# Binding a strand and the helices beside it on an ABM domain

A protein surface that combines an open strand with neighboring helices poses two chemical problems at once. The strand offers backbone hydrogen bonds that demand exact alignment, while the helices present oily side chains mixed in with charged ones. The target here, an ABM domain-containing protein from Gammaproteobacteria, offered such a surface to a 68-residue minibinder. Every structure and binding verdict below was computed, not measured.

Target: MIIVHGTFPIRSEVRDDAISLMREMVMASRSEHGCVSYEFYVGLTDPNTLLLFQEWESVEALQGHYETDHMEDFLKALPEVLDGEISTRRYEVCSSQDDELDEEDDLMAPPSTPERKDRIIH

Starting binder: SIRVEPDPEFELMARYYYVLSKLRRLKEMAGGGDEEIEKEIEYYENEMEKILEELREYLEREREAENQ

This is the structural model for those sequences.
Amino acid sequence: MIIVHGTFPIRSEVRDDAISLMREMVMASRSEHGCVSYEFYVGLTDPNTLLLFQEWESVEALQGHYETDHMEDFLKALPEVLDGEISTRRYEVCSSQDDELDEEDDLMAPPSTPERKDRIIH
Amino acid sequence: SIRVEPDPEFELMARYYYVLSKLRRLKEMAGGGDEEIEKEIEYYENEMEKILEELREYLEREREAENQ
């Protein structure tokens, strides 16, 4: 699972246009395959800085998101509404196990794995 | 576990389109012989090249990390 968030400083004089643009981007992005969540949030102490929070099932889904027509349309419109540079950060979930701190020994290896395939060469 | 990494790809794409928007406006103003406009065009053309180079370098580093 991939999580990405970013901050978007918007120009106050075009706030309604910025919100409209971002709403369209939310609706289009939520329809994409592999989109788990996608939303813009208004800052409580700085209402002209918006936070985008998004979750994707895989790196491939996120890569597909960057290649969409609505991404290109969004990126083309951004300069008209931004009041500065955006800042983003990516989070990768490397394990899906609930029980990640496994203090038990080899006895807890998943028995249903048909073949153990590791990334180790040899 | 959760891995936290910088992800400049979206930032670089957004900067690219910002520079492209600036160039479009400046080129619409060009043709009057205004030397300051021509200098600004050159500045933003150089910025665009730097952004594309940074994006290429980032993607190369990401590919190498995947091949470890």

The binder's opening strand paired with the target's R90, E92 and C94. After a short loop, its first helix lay across the target's Y66, L75, P79 and I86. Each mutant was built on the working design, the best so far, with changes chosen by a script. Changes are always written with binder positions.

## The strand and the loop

The first mutant was V4→L + D7→E + Y17→Q. The binder's V4 had rested against the target's R89 and Y91, D7 had a backbone hydrogen bond to target T88, and Y17 lay on target L75 and K76. Given these changes, the mutant was expected to fall far short of the working design. It had no reliable placement on the target, so the three effects could not be separated.

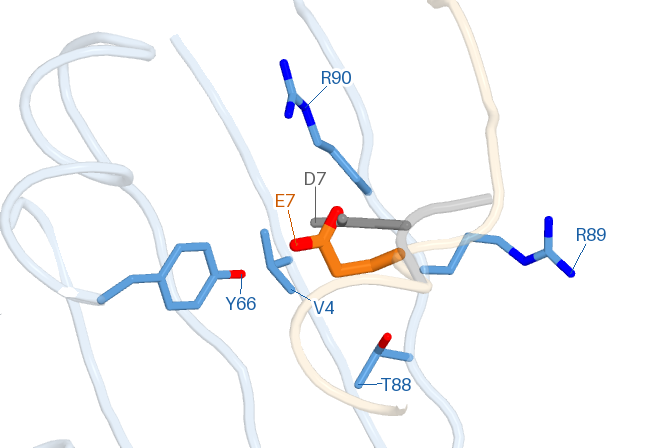
D7→E laid onto the earlier pose near target Y66, T88 and R90, with the old side chain gray, the new one orange and the target's residues blue. Dashes in these pictures mark polar contacts in a single prediction; the description keeps to bonds found in a majority of the models.

In R3→E + E9→Y, the old arginine had paired backbones with target E92 and touched C94, and the old glutamate had leaned on target Y66. Against the working design, this mutant lost on predicted affinity. Its pose was uncertain. A glutamate beside the target's E92 might be repelled, though the new tyrosine could equally have been responsible.

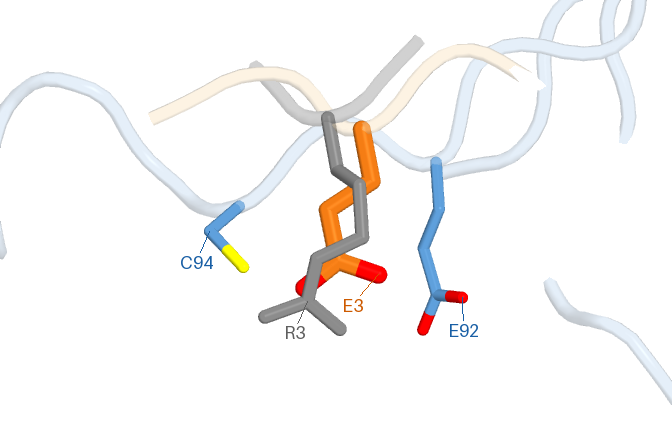
R3→E beside the target's E92 and C94.

Next came E5→D + E11→K. The binder's E5 had paired backbones with target R90, close to the like charge of E92. Its E11 had contacted target S87 and hydrogen-bonded to both the backbone and side chain of T88. Our model estimated that the changes diminished binding. D5 kept both the pairing and the awkward charge, while K11 only grazed target E85, I86 and T88. The lost hydrogen bonds were a likely cost, since lysine cannot accept them as glutamate does.

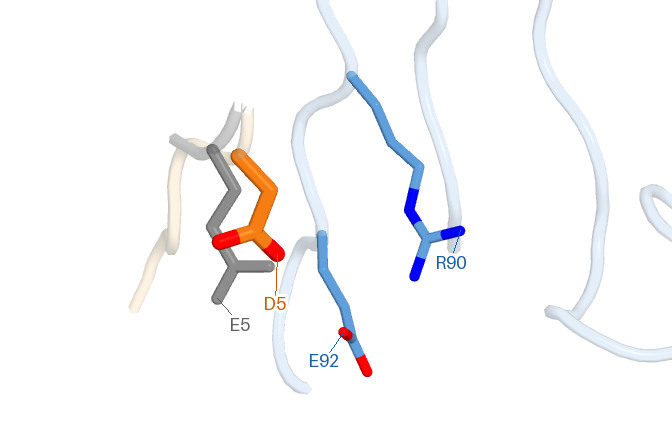
E5→D beside the target's R90 and E92.

D7→Y + E11→I replaced both binder residues that hydrogen-bonded to target T88. With these in place, the binder plausibly bound much worse, by prediction. No trustworthy complex emerged. Isoleucine has no polar side-chain group to offer T88, and tyrosine may have been too bulky for the loop.

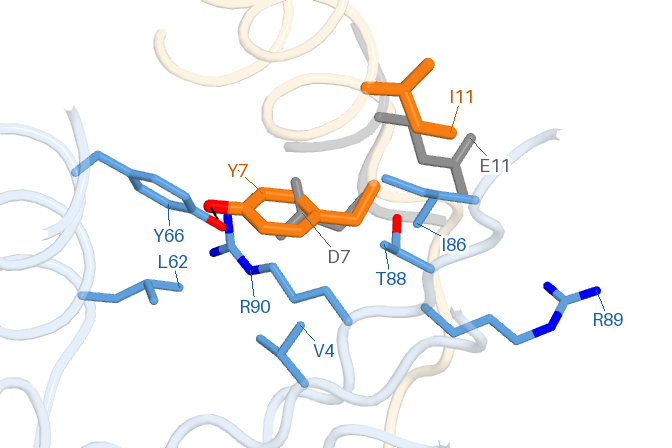
D7→Y + E11→I near the target's Y66, I86, T88 and R90.

## The face of the first helix

F10→Y + R15→Y altered one heavily engaged residue and one peripheral one. The binder's F10 had nestled among target F8, Y66, M71, F74, L75, I86 and T88, whereas R15 only brushed E85. In the model, the pair seemed strongly unfavorable to binding. The mutant could not be placed with confidence. A hydroxyl pushed into that mostly oily pocket would be costly, although the second change was not tested alone.

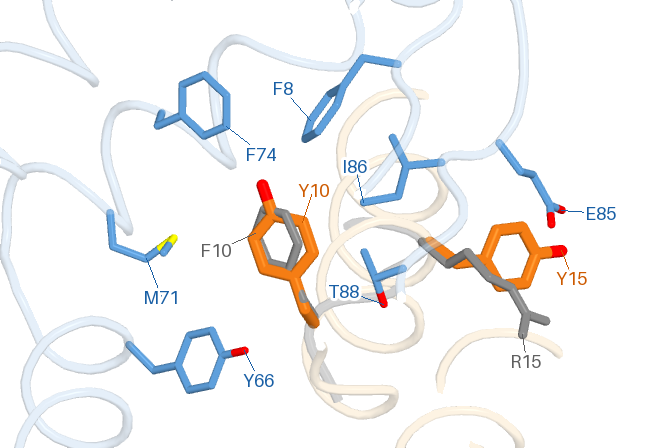
F10→Y + R15→Y laid onto the earlier pose near target F8, Y66, M71, F74, E85 and I86.

Another mutant carried Y18→W + E66→R. The binder's Y18 had just reached target P79, and its E66, on the second helix, had no lasting contact. The predicted outcome for binding was an improvement, and both changes entered the working design. W18 now packed against P79, while R66 still lacked a steady partner. The larger ring may have helped, as may a positive charge facing an acidic target.

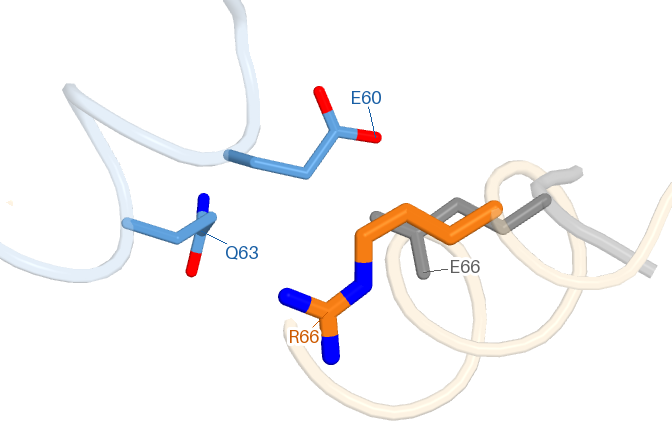
E66→R near the target's E60 and Q63, with the old binder laid onto the new pose.

F10→L + M13→R + A14→V reworked the middle of the contact face. The binder's F10 had filled the pocket beside target Y66, M13 had touched target Y66 and L75, and A14 had touched I86. This mutant was expected to surpass the working design, and all three changes were kept. L10 made a smaller contact, with target Y66, I86 and T88, and R13 lay on L75. V14 reached L78 as well as I86. Moving hydrophobic bulk from position 10 to 14 perhaps fitted the surface better, but no single change could take the credit.

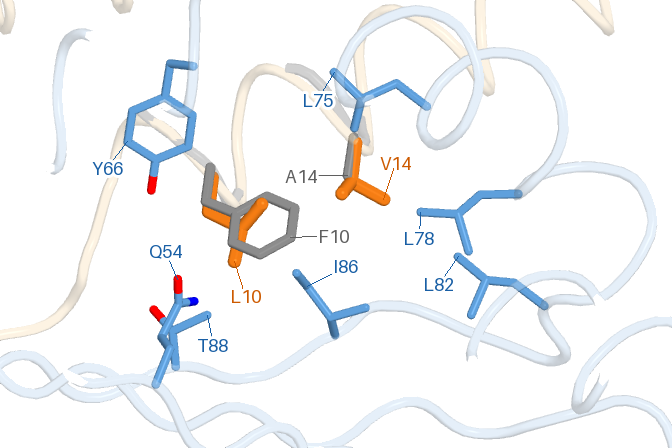
F10→L + A14→V among the target's Y66, L75, L78, I86 and T88.

## Around the target's Y66 and R90

L10→K + E62→R exchanged the leucine on target Y66, I86 and T88, along with a second-helix glutamate that had formed a salt bridge with target R90. On predicted affinity, the mutant lost heavily. The model found no convincing pose. Either change could explain it: one put a charge in an oily pocket, and the other could set arginine against arginine.

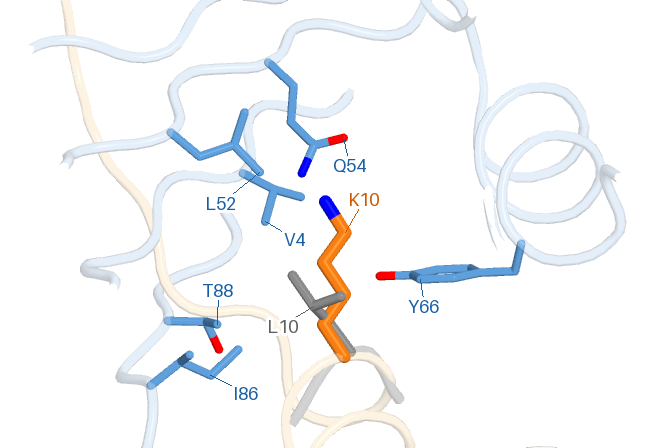
L10→K laid onto the earlier pose near target Y66, I86 and T88.

E9→K + E62→Y removed two binder acids, the one resting on target Y66 and the one bridging to R90. Our model estimated a steep drop in binding. K9 still touched Y66, and the binder's R13 gained a salt bridge with target E72, but Y62 merely skimmed target V59 and Q63. Both mutants that gave up the E62 bridge fared badly, suggesting that it mattered, though each carried a second change.

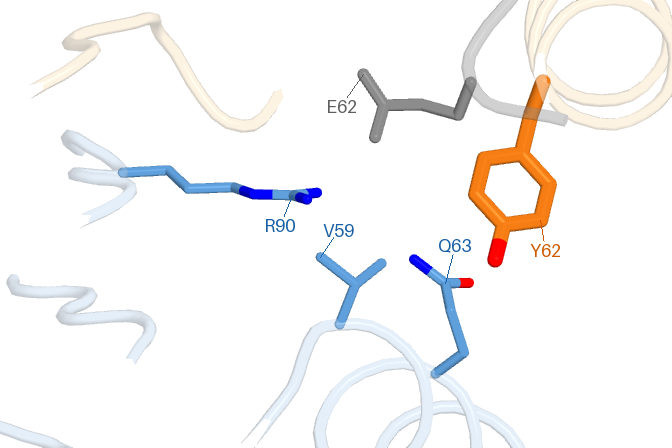
E62→Y near the target's V59, Q63 and R90.

S1→H + D7→E came next. The binder's S1 had paired backbones with target C94, and D7 by now touched target V4 and hydrogen-bonded to Y66 and T88. Modelled binding was about the same, so the working design stayed. H1 kept the pairing and added contact with C94, while E7 kept the hydrogen bonds and formed a salt bridge with target R90. These extra contacts brought no evident gain. Tolerance of E7 here hinted that the first mutant had suffered from V4→L or Y17→Q, although the background differed.

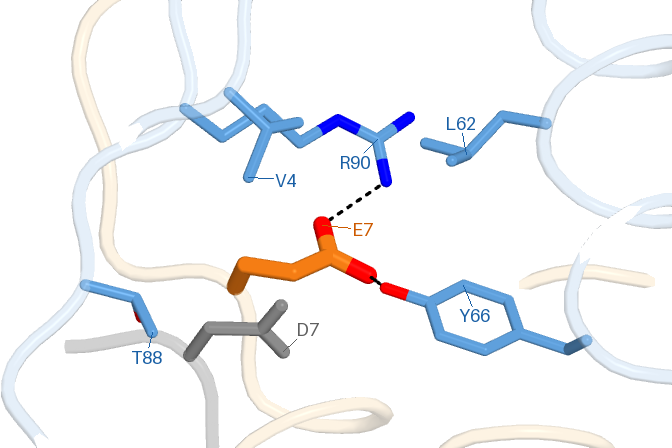
D7→E among the target's V4, Y66, T88 and R90.

## Side chains along the target's strand

In I2→H + E11→L + S21→I, the binder's I2 had lain on target Y91, E11 had held T88 through hydrogen bonds, and S21 had touched P79. The combination appeared unfavorable to predicted binding. I21 still met P79, but H2 lost steady contact, L11 touched only target E85, and the binder's S1 came unpaired from C94. A frayed strand tip and the missing T88 bonds were both plausible causes.

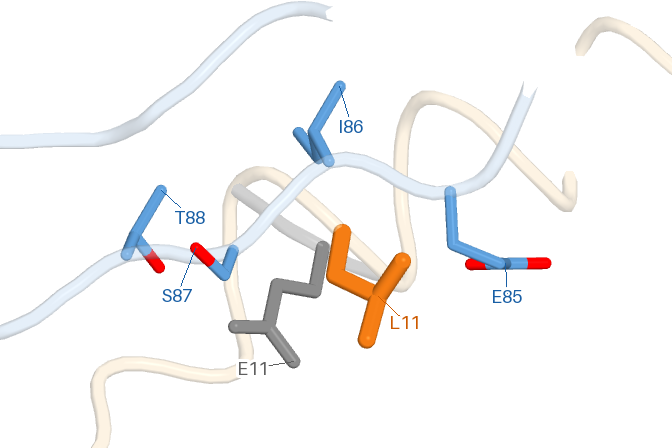
E11→L near the target's E85, I86, S87 and T88.

R3→V + E5→S + E11→Q changed two binder residues paired with target E92 and R90, plus the glutamate bonded to T88. The computed outcome was essentially no change, and none was adopted. V3 and S5 preserved the backbone pairing, and S5 removed the like charge near E92. Q11 stayed against T88 and hydrogen-bonded to the backbone of target I86. Glutamine may have served where lysine, isoleucine and leucine had not because it retained glutamate's shape and a hydrogen bond to the target.

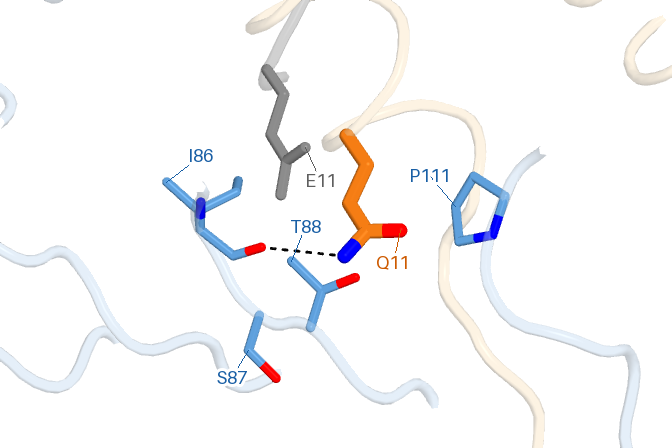
E11→Q beside the target's I86, S87 and T88.

With E5→Y + E9→D, the residues replaced were the strand glutamate close to target E92 and the helix glutamate on target Y66. This mutant was expected to outdo the working design, and it took over that role. Y5 kept the backbone pairing while lying across target R90 and E92 and hydrogen-bonding to both. D9 stayed on Y66, and the binder's D7 gained a salt bridge with R90. Since serine had also removed the repulsion without a net gain, the tyrosine's added contacts were an attractive explanation, though D9 may have contributed.

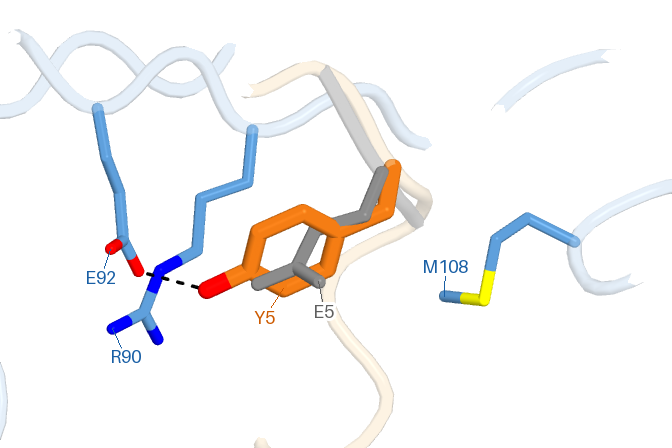
E5→Y by the target's R90 and E92, with the old binder laid onto the new pose.

## Further along both helices

W18→I + K27→R replaced a tryptophan that by then only grazed target P79 and a lysine with no steady contact. The mutant tied with the working design on predicted affinity and was set aside. I18 lightly touched target P79, L82 and G84, R27 found no partner, and the binder's R15 gained a salt bridge with target E85. The large ring at position 18 therefore seemed dispensable.

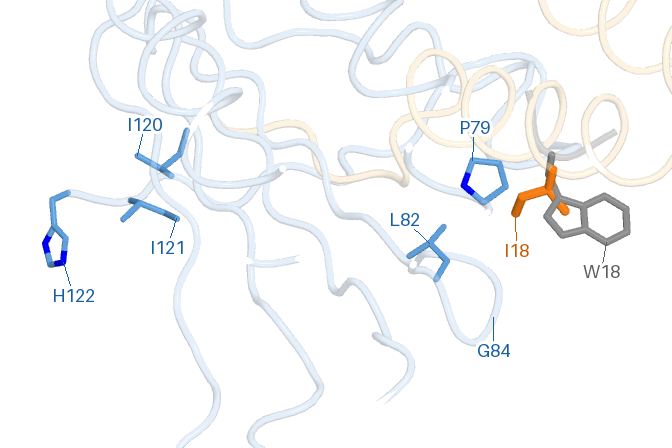
W18→I near the target's P79, L82 and G84.

R25→E + Y58→L + R66→D altered three outlying contacts. The binder's R25 had formed a salt bridge with target E80, Y58 had hydrogen-bonded to target R90, and R66 had come to rest on V59. Our model estimated that binding weakened. The pose shifted, E25 and L58 had no stable contacts, and D66 sat near the like charge of target E60. The binder's Y5 also lost a hydrogen bond to R90. Lost polar contacts and added negative charge probably both counted.

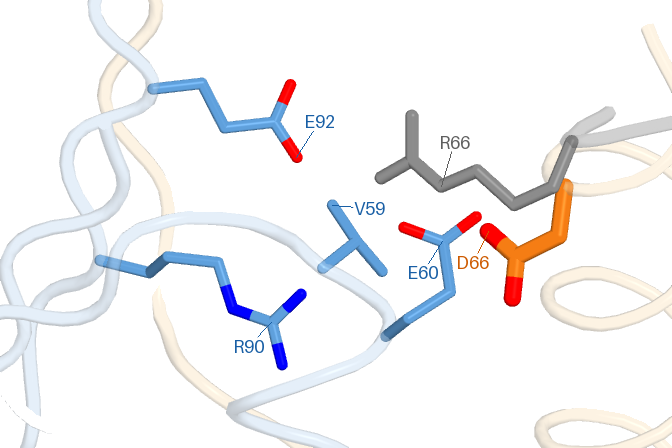
R66→D near the target's V59 and E60.

V19→A + R24→K + M48→A involved binder residues that had made no lasting contact with the target. With them in place, predicted binding stayed about level, and the working design was retained. The pose moved, but the new residues made no steady contacts either, which probably explained the indifference.

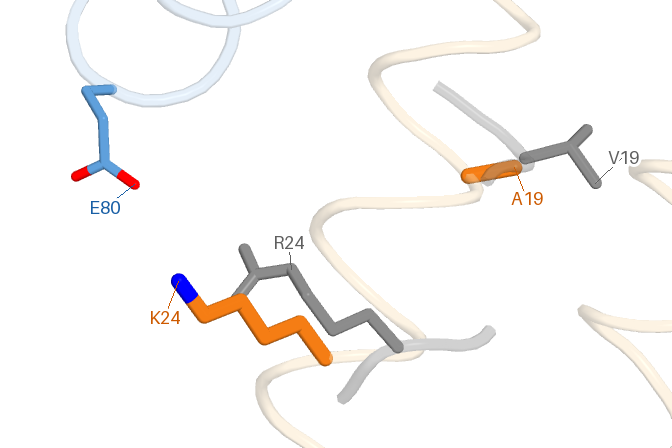
R24→K + V19→A, shown with the target's E80.

## The whole interface

The best design overall carried E5→Y + E9→D + F10→L + M13→R + A14→V + Y18→W + E66→R. It was predicted to bind far better than the starting binder, with a confidently modelled interface.

Final binder: SIRVYPDPDLELRVRYYWVLSKLRRLKEMAGGGDEEIEKEIEYYENEMEKILEELREYLEREREARNQ

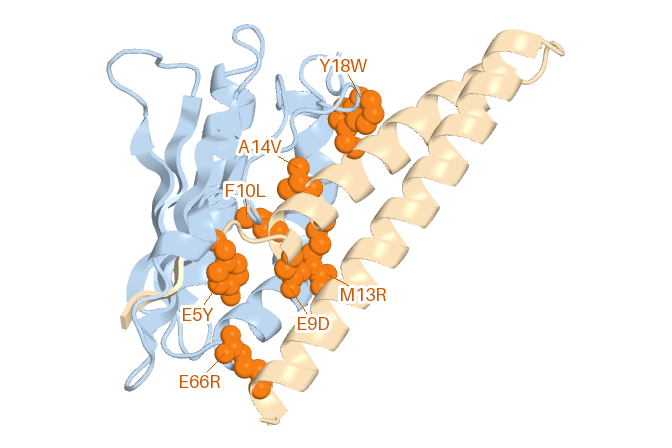
The final complex, with the target pale blue, the binder pale orange and the side chains that differ from the start as orange spheres.

Because changes always came in groups, the preferences at single positions remain inferences. The predictions favored a binder strand paired through positions 1, 3 and 5 with target C94, E92 and R90. Hydrophobic residues at 2 and 4 covered target Y91, and tyrosine at 5 spanned R90 and E92. The target's R90 was best surrounded by an acid at binder position 7, a tyrosine at 58 and a glutamate at 62.

On the first helix, the predictions favored leucine at 10 and valine at 14 against the oily patch of target Y66, L78 and I86, with R13 and Y17 lying over target L75. They also favored an acid at 9, glutamate or glutamine at 11 beside target T88, and arginines at 25 and 66 near target E80 and E60. Mutants with a hydroxyl or charge at 10, lysine or an aliphatic side chain at 11, no acid at 62, or new acids facing the target's own were all predicted to bind worse.